Q: The target is a bacterial YopX protein domain-containing protein: MDKNLNKFIYDRHSNIIFSLQNSRIRGIKFHNKTLTLKPDTLFRYIDNEEKEYTGEICFKNCDLDLCSVLIFNKTLGKGRFMGNAVSLEEFMGSHKDSEFEIITEGYFGNTTTYSGWLWDEGKNPVSAIMYIWNSGNMEYCIDGEI

The starting binder is an antibody Fv, numbered sequentially along each chain: VH: QVQLQESGPGLVKPSETLSLTCTVSGFSIGDYMLHWVRQAPGKGLEWLGVISETLPTEYNTPFTSRLTISVDTSKNQFSLKLSSVTAADTAVYYCARNALGEFGHWGQGTLVTVSS VL: EIVLTQSPDFQSVTPKEKVTITCRASQSVVTRLHWYQQKPDQSPKLLIKHASTLQSGIPSRFSGSGSGTDFTLTINSLEAEDAATYYCQQYYSDPLTFGQGTKLEIK

The two are predicted to dock like this:
């Protein structure tokens, strides 16, 4: 009903307020300088309980030219280390049906890094790193508890 | 165009090893996660395990001591061996290709009967 | 291990009626749940992925909803060809598990 009461502005120099570990990003949108990620869940740990939420992660004043995804191929100790770097805009076009599973998250200044597994069309998952730059707020827009 | 087909003996004696092969076409087996699932007559579906190039092979807990899944990429085949079978292992055995946790492509299934 | 319990086990239904099948998980699977249809002597067929996304080629009379522990498959106007057994399946954690199945028969 009232999404503004469930909006959480995240200061990247502070403790995390939602954990994205094991979340899967299933949608990425860019509109009016705002990059929006749609994970299947967001987590909080309260009193030794895991609480699960639905919602979005918004990166205000985002410059897509400064955002990228590193995608690695066949990295499980076989042969040479190989991969591709693509812009986030290219990634959104070529991997629209993919899921990005977040294993680690990093925040510093205007930079956000998500590392984990890219799940694409049933192919073997591969390691990937998403790099996001934005100069505005990073915000969690929570729809509700699962 | 994507096809999976199970093959192997339809009758296995108790205490022996059940051995099945899945032959695939329309995709390279080394690029996908591949599963075995079984269904006892009149019963539901039971996941047995998964093999892939990028993640460790995993087996459902009751089968960890008896089940081996292996792959032969040169033949586009993967196989199942289940040792020390009993009548409880009588089932239709399916091979399947998984995508995003979903089983979108299945073989037609093969019935294996464990009987004296 | 995550146990999926479906309800009902069996239902005899009349064409054109709305049918609802439920799946309850022993712990949250968020939205990491799929639905399958299996007709006699056939392999299972994917209907709904990620709790609510209709698989390509599946008639729009099928829909899925739910999150967490409670999920629903709905057939809004049942057709005779929908007589089958329906299974939910979670992929939140290994081992992957299926519900026990719901068999629909047409009167």
């Amino acid at each position: 009903m009232d999404k503004n009461l469930n909006k959480f502005i995240y200061d990247r120099h502070s403790n995390i307020i939602f954990s994205l570990q094991n979340s899967r990003i299933r949608g990425i949108k860019f509109h009016n300088k705002t990059l929006t990620l749609k994970p299947d869940t967001l987590f909080r740990y309260i009193d030794n309980e895991e609480k699960e939420y639905t919602g979005e992660i918004c990166f205000k004043n985002c410059d897509l030219d400064l955002c990228s995804v590193l995608i690695f191929n066949k990295t499980l100790g076989k042969g040479r280390f190989m991969g591709n770097a693509v812009s986030l805009e290219e990634f959104m076009g070529s991997h629209k049906d993919s899921e990005f599973e977040i294993i680690t998250e990093g925040y510093f200044g205007n930079t956000t890094t998500y590392s984990g597994w890219l799940w694409d069309e049933g192919k073997n998952p591969v390691s990937a790193i998403m790099y996001i730059w934005n100069s505005g707020n990073m915000e969690y827009c929570i729809d509700g508890e699962i | 165009q994507v096809q999976l087909q199970e093959s192997g003996p339809g009758l296995v004696k108790p205490s022996e090893t059940l051995s099945l092969t899945c032959t695939v076409s329309g995709f390279s087996i080394g690029d996908y996660m591949l599963h075995w699932v079984r269904q006892a007559p009149g019963k539901g579906l039971e996941w047995l395990g998964v093999i892939s190039e990028t993640l460790p092979t995993e087996y459902n807990t009751p089968f960890t001591s008896r089940l081996t899944i292996s792959v032969d990429t040169s033949k586009n085949q993967f196989s199942l061996k289940l040792s020390s079978v009993t009548a409880a292992d009588t089932a239709v055995y399916y091979c399947a290709r998984n995508a995003l946790g979903e089983f979108g492509h299945w073989g037609q299934g093969t019935l294996v009967t464990v009987s004296s | 291990e995550i146990v999926l319990t479906q309800s009902p086990d069996f239902q005899s239904v009349t064409p054109k009626e709305k049918v609802t099948i439920t799946c309850r998980a022993s712990q949250s699977v968020v939205t990491r749940l799929h639905w399958y249809q299996q007709k006699p002597d056939q392999s299972p067929k994917l209907l709904i992925k990620h709790a609510s996304t209709l698989q390509s080629g599946i008639p729009s009379r099928f829909s899925g909803s739910g999150s967490g522990t409670d999920f629903t498959l709905t057939i809004n106007s049942l057709e005779a060809e929908d007589a089958a057994t329906y299974y939910c399946q979670q992929y939140y954690s290994d081992p992957l598990t299926f519900g026990q199945g719901t068999k629909l028969e047409i009167k």

How does it sit?

A: The structures and binding effects discussed here are all predictions, not measurements. The heavy-chain loops gather around the target's Gly122 to Pro125 loop and neighbouring Trp117 and Trp119. The light-chain loops meet a more polar patch, including target Arg24, Arg26, Asp40 and Glu52.

Q: I need a binder at least as good as the start. Does light-chain V30M clear that bar?

A: No, it is predicted to fall short. In CDR-L1, Val30 rests against target Thr41. Methionine may be too long there, but the variant has no reliable pose to confirm that.

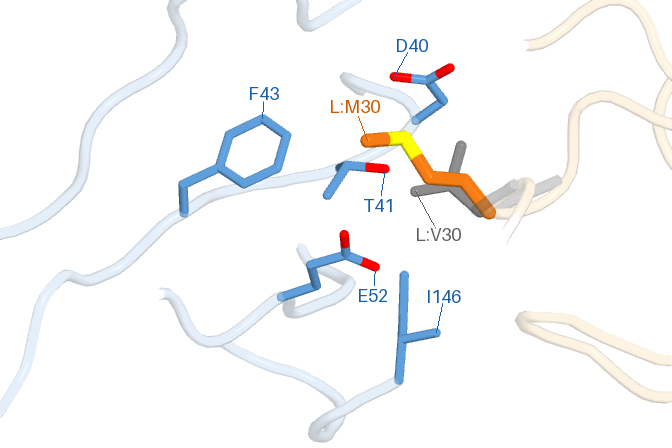
Light-chain V30M near target Asp40, Thr41 and Ile146, with the old side chain gray, the new one orange and target residues blue. Dashes in these pictures mark polar contacts in a single prediction; the text goes by what most predictions agree on, which may be fewer bonds.

Q: Is heavy-chain N98H + light-chain S28T a weaker or stronger partner?

A: Weaker, the predictions suggest. Heavy-chain Asn98 in CDR-H3 grazes target Gly122, while light-chain Ser28 in CDR-L1 hydrogen-bonds to target Glu52. The new contacts are uncertain, and neither swap can be blamed alone.

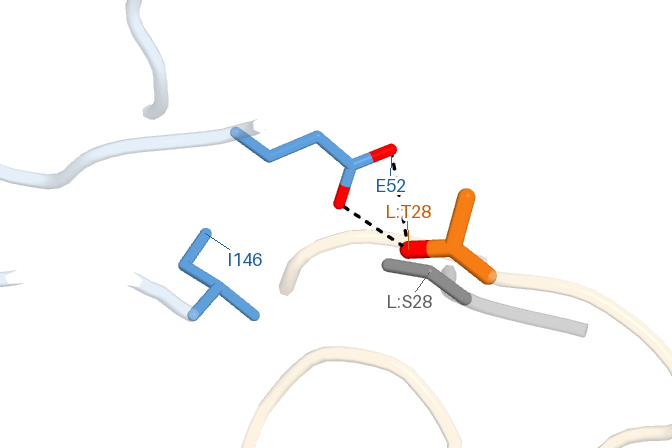
Light-chain S28T beside target Glu52 and Ile146.

Q: Quick check on heavy-chain T54H: gain, loss, or wash?

A: A predicted loss. Thr54 in CDR-H2 lies against target Asn124 and hydrogen-bonds to the backbone of target Pro125. A histidine ring probably cannot reproduce that compact fit, though its placement is unresolved.

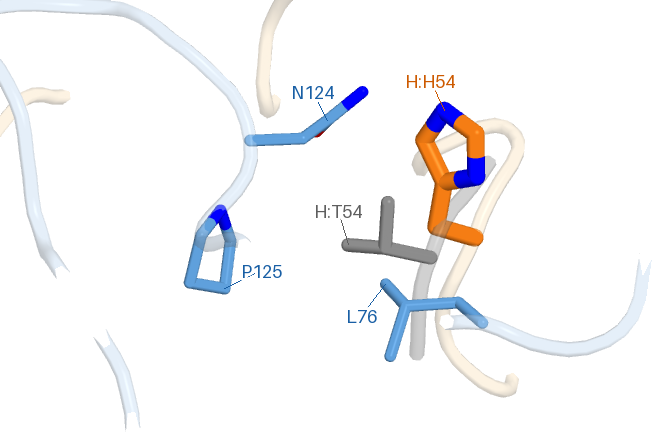
Heavy-chain T54H with target Leu76, Asn124 and Pro125.

Q: Does light-chain Y92R at least match the start?

A: Yes, and it is predicted to surpass it. The CDR-L3 tyrosine only brushes target Glu50 and Glu52, whereas arginine forms salt bridges with both. A long, positive side chain seems well suited to this acidic strand. This variant becomes the working design.

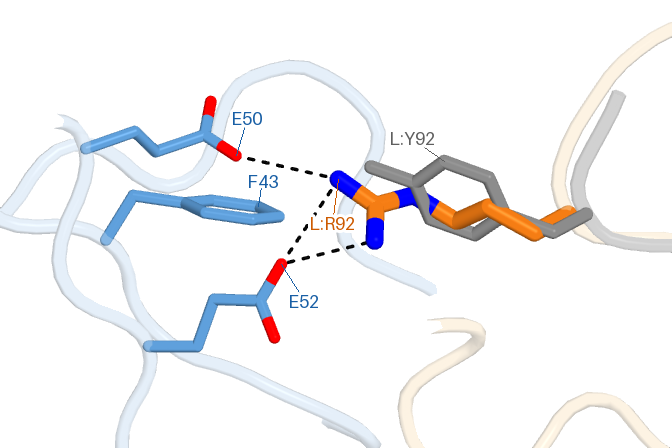
Light-chain Y92R with target Phe43, Glu50 and Glu52.

Q: Does adding heavy-chain M33F make it weaker or stronger?

A: Much weaker, as modelled. Met33 in CDR-H1 nestles against target Trp119 and Pro125, and its backbone bonds to target Asn124. No dependable pose emerges with phenylalanine, whose rigid ring may not fit where flexible methionine does.

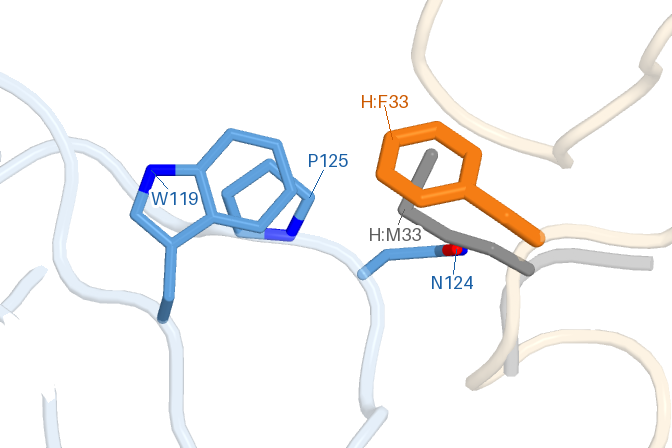
Heavy-chain M33F with target Trp119, Asn124 and Pro125.

Q: And light-chain R32F: gain, loss, or wash?

A: A large predicted loss. Although close to the target's positive Arg24 and Arg26, this CDR-L1 arginine makes a salt bridge with target Asp40 and a hydrogen bond to the backbone of target Asn22. Phenylalanine's side chain can supply neither, and the variant cannot be placed confidently.

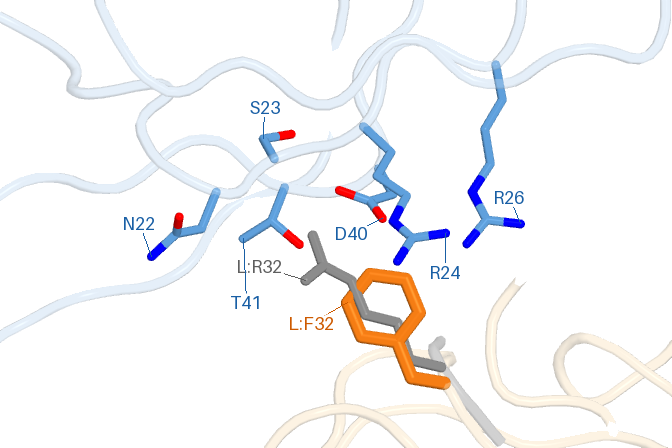
Light-chain R32F among target Asn22, Arg24, Arg26 and Asp40.

Q: Does heavy-chain L100S + light-chain V30I measure up to the working design?

A: Yes, it is predicted to do better, and both swaps carry forward. In CDR-H3, leucine's packing against target Glu99 and Trp119 gives way to a serine hydrogen bond with that glutamate. Light-chain Ile30 keeps the contacts valine now has with target Asp40 and Thr41 but loses Ile146, and light-chain Arg32 gains packing against target Arg24. A hydroxyl plausibly suits the glutamate better, but this trial doesn't separate the swaps.

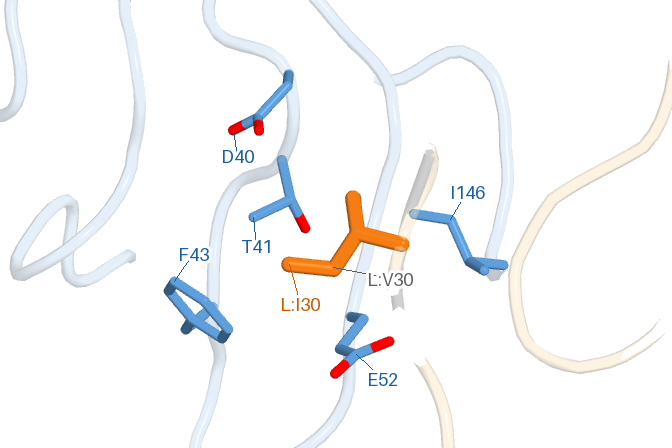
Light-chain V30I with target Asp40, Thr41 and Ile146.

Q: Is heavy-chain Y32T + light-chain Y91E weaker or stronger?

A: Apparently neither, by prediction, so the working design stays. In CDR-H1, threonine keeps tyrosine's contact with target Gly122 and bonds to its backbone, but loses target Lys123. In CDR-L3, tyrosine lies against target Arg24 and hydrogen-bonds to Arg26 and Glu99; glutamate instead forms a salt bridge with Arg24. Neighbouring contacts shift too, and the gains and losses may cancel.

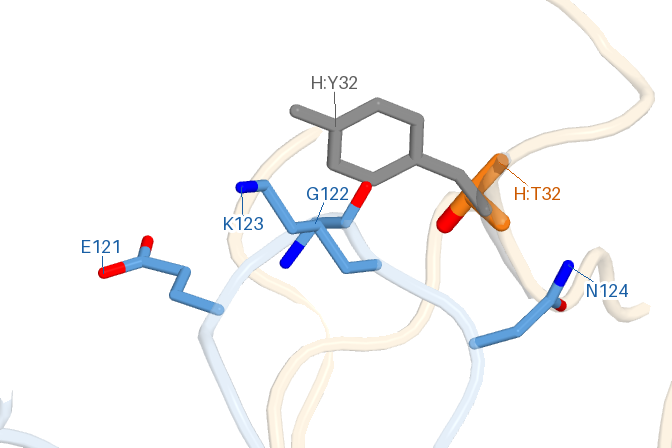
Heavy-chain Y32T beside target Gly122 and Lys123.

Q: Is light-chain R32N a gain, loss, or wash?

A: A large computed loss, with no trustworthy pose. Asparagine is polar but short and neutral, so it is unlikely to replace arginine's contacts with target Asn22, Arg24 and Asp40. Together with the phenylalanine trial, this suggests the position needs reach and positive charge.

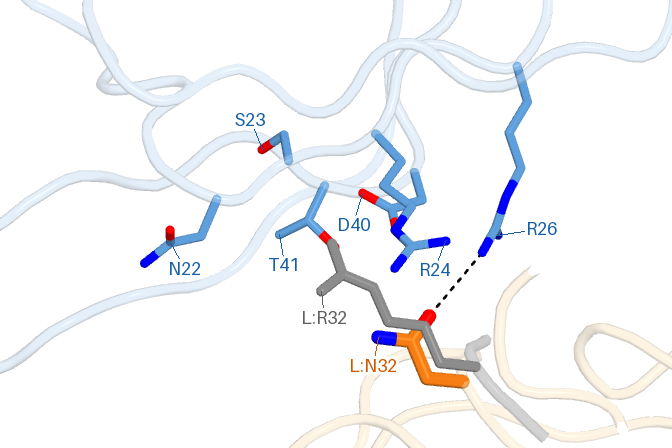
Light-chain R32N among target Asn22, Arg24, Arg26 and Asp40.

Q: Does heavy-chain S100Q + light-chain R92F clear the working design's bar?

A: No, its predicted binding falls short. Glutamine trades serine's hydrogen bond to target Glu99 for packing against Glu99 and Trp119, plus bonds to the target backbone at Asp97 and Trp119. Phenylalanine finds no lasting contact, forfeiting the salt bridges to target Glu50 and Glu52. That may outweigh anything glutamine adds, though neither swap is tested alone.

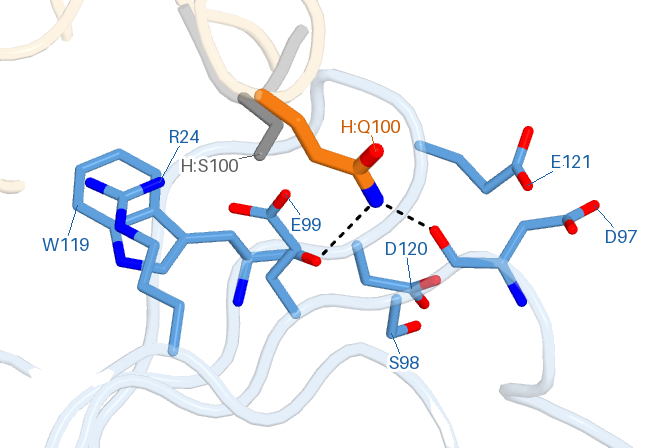
Heavy-chain S100Q with target Asp97, Glu99 and Trp119.

Q: Is heavy-chain Y32Q + light-chain H50E a weaker or stronger partner?

A: Weaker, as computed. Glutamine bonds to the backbone of target Gly122 but gives up tyrosine's packing there and on Lys123. In CDR-L2, glutamate keeps histidine's contact with target Arg26 and adds a salt bridge, yet sits near negative target Glu99. Light-chain Arg32 also loses its packing against target Arg24. Repulsion, lost packing or both could be responsible.

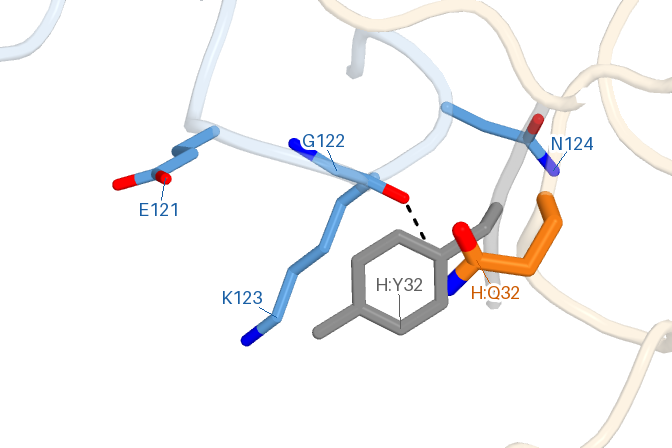
Heavy-chain Y32Q beside target Gly122 and Lys123.

Q: Quick check on heavy-chain N98G: gain, loss, or wash?

A: A large predicted gain, and it joins the working design. Glycine, like asparagine, hardly meets target Gly122. However, adjacent heavy-chain Ala99 now settles against target Trp119 and Gly122, while heavy-chain Met33 loses its backbone bond to target Asn124. Removing the side chain may give CDR-H3 the room or flexibility to sit closer.

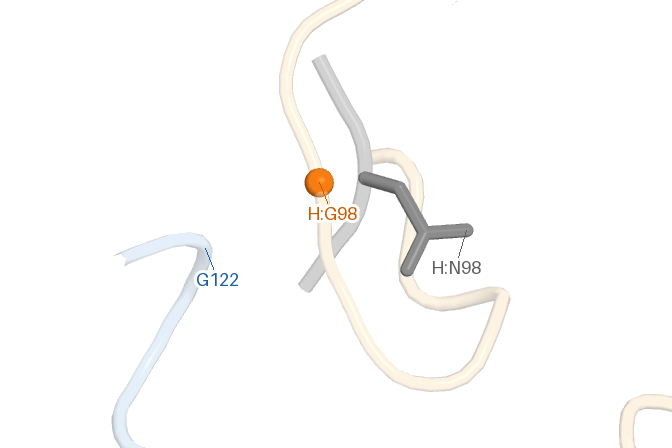
Heavy-chain N98G near target Gly122.

Q: Is heavy-chain A99S at least as good as that?

A: Yes, it is predicted to match it, so alanine stays. Serine still touches target Gly122 and adds a bond to its backbone. It loses target Trp119, which heavy-chain Leu55 picks up, in what looks like an even exchange.

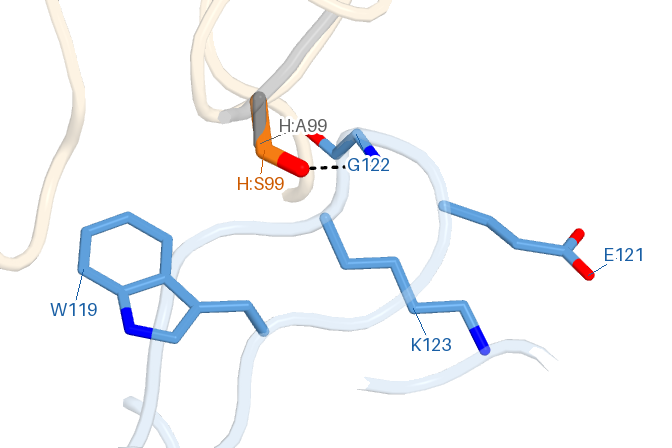
Heavy-chain A99S with target Trp119 and Gly122.

Q: Weaker or stronger with heavy-chain E53D?

A: Neither, the predictions suggest, and glutamate stays. This CDR-H2 position switches its backbone hydrogen bond from target Lys78 to Asn124. With the charge preserved and the contact made through backbone, side-chain length may matter little.

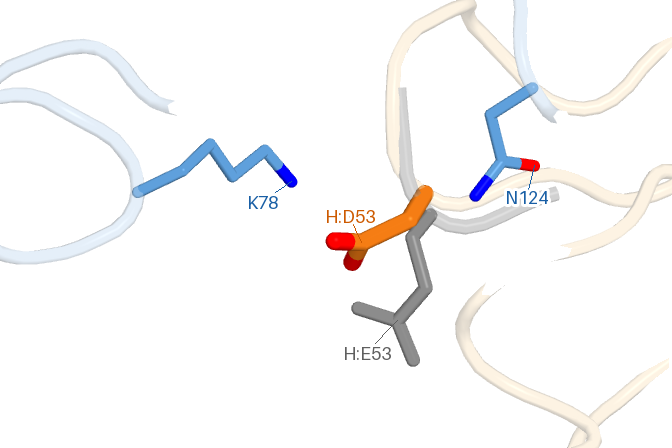
Heavy-chain E53D with target Lys78 and Asn124.

Q: And light-chain S28F + Y91R: gain, loss, or wash?

A: A large predicted loss. Phenylalanine leans on target Ile146 but sacrifices serine's bond to target Glu52. Arginine holds none of tyrosine's contacts with target Arg24, Arg26 and Glu99, perhaps because those arginines repel it. Light-chain Arg92 also loses its bridge to target Glu50, and light-chain Arg32 its packing against target Arg24. Either swap could contribute.

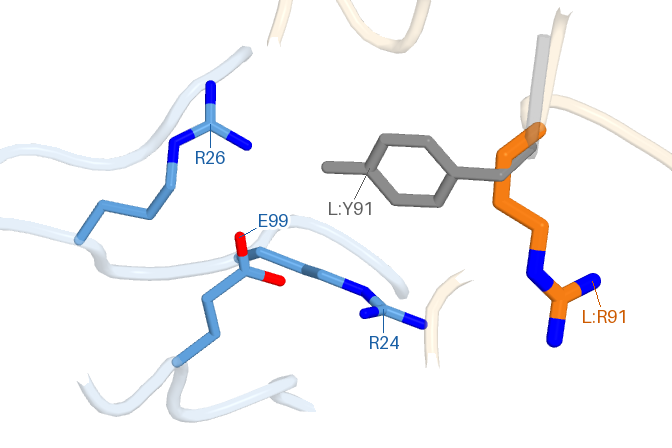
Light-chain Y91R with target Arg24, Arg26 and Glu99.

Q: Which design comes out best overall?

A: The one with heavy-chain N98G + L100S and light-chain V30I + Y92R, predicted to bind far better than the start, with a confidently modelled interface: VH: QVQLQESGPGLVKPSETLSLTCTVSGFSIGDYMLHWVRQAPGKGLEWLGVISETLPTEYNTPFTSRLTISVDTSKNQFSLKLSSVTAADTAVYYCARGASGEFGHWGQGTLVTVSS VL: EIVLTQSPDFQSVTPKEKVTITCRASQSVITRLHWYQQKPDQSPKLLIKHASTLQSGIPSRFSGSGSGTDFTLTINSLEAEDAATYYCQQYRSDPLTFGQGTKLEIK

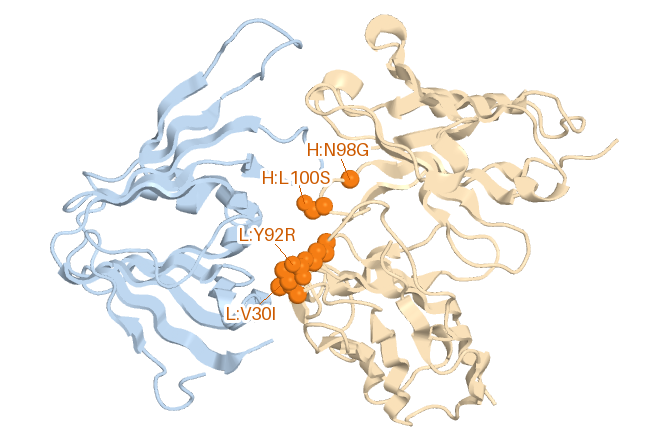
The final complex, with the target pale blue, the binder pale orange and side chains that differ from the start as orange spheres.

Q: So what does this target want from a binder?

A: On the light-chain side, the predictions favor Arg32 reaching target Asp40 and Asn22, and Arg92 pairing with target Glu50 and Glu52. Around them, they favor small, polar Ser28, a branched hydrophobic residue at 30, and Tyr91, although glutamate there is tolerated in one pairing.

On the heavy-chain side, they favor a close fit around target Trp119 and the Gly122 to Pro125 loop. That means flexible Met33, compact Thr54 and a CDR-H3 of small residues: glycine at 98, alanine or serine at 99 and, less certainly, serine at 100.

They argue against rings at heavy-chain 33 and 54, methionine at light-chain 30, and giving up either of those light-chain arginines. Any new charge near target Arg24, Arg26 and Glu99 calls for care, since it can attract one neighbour while repelling another.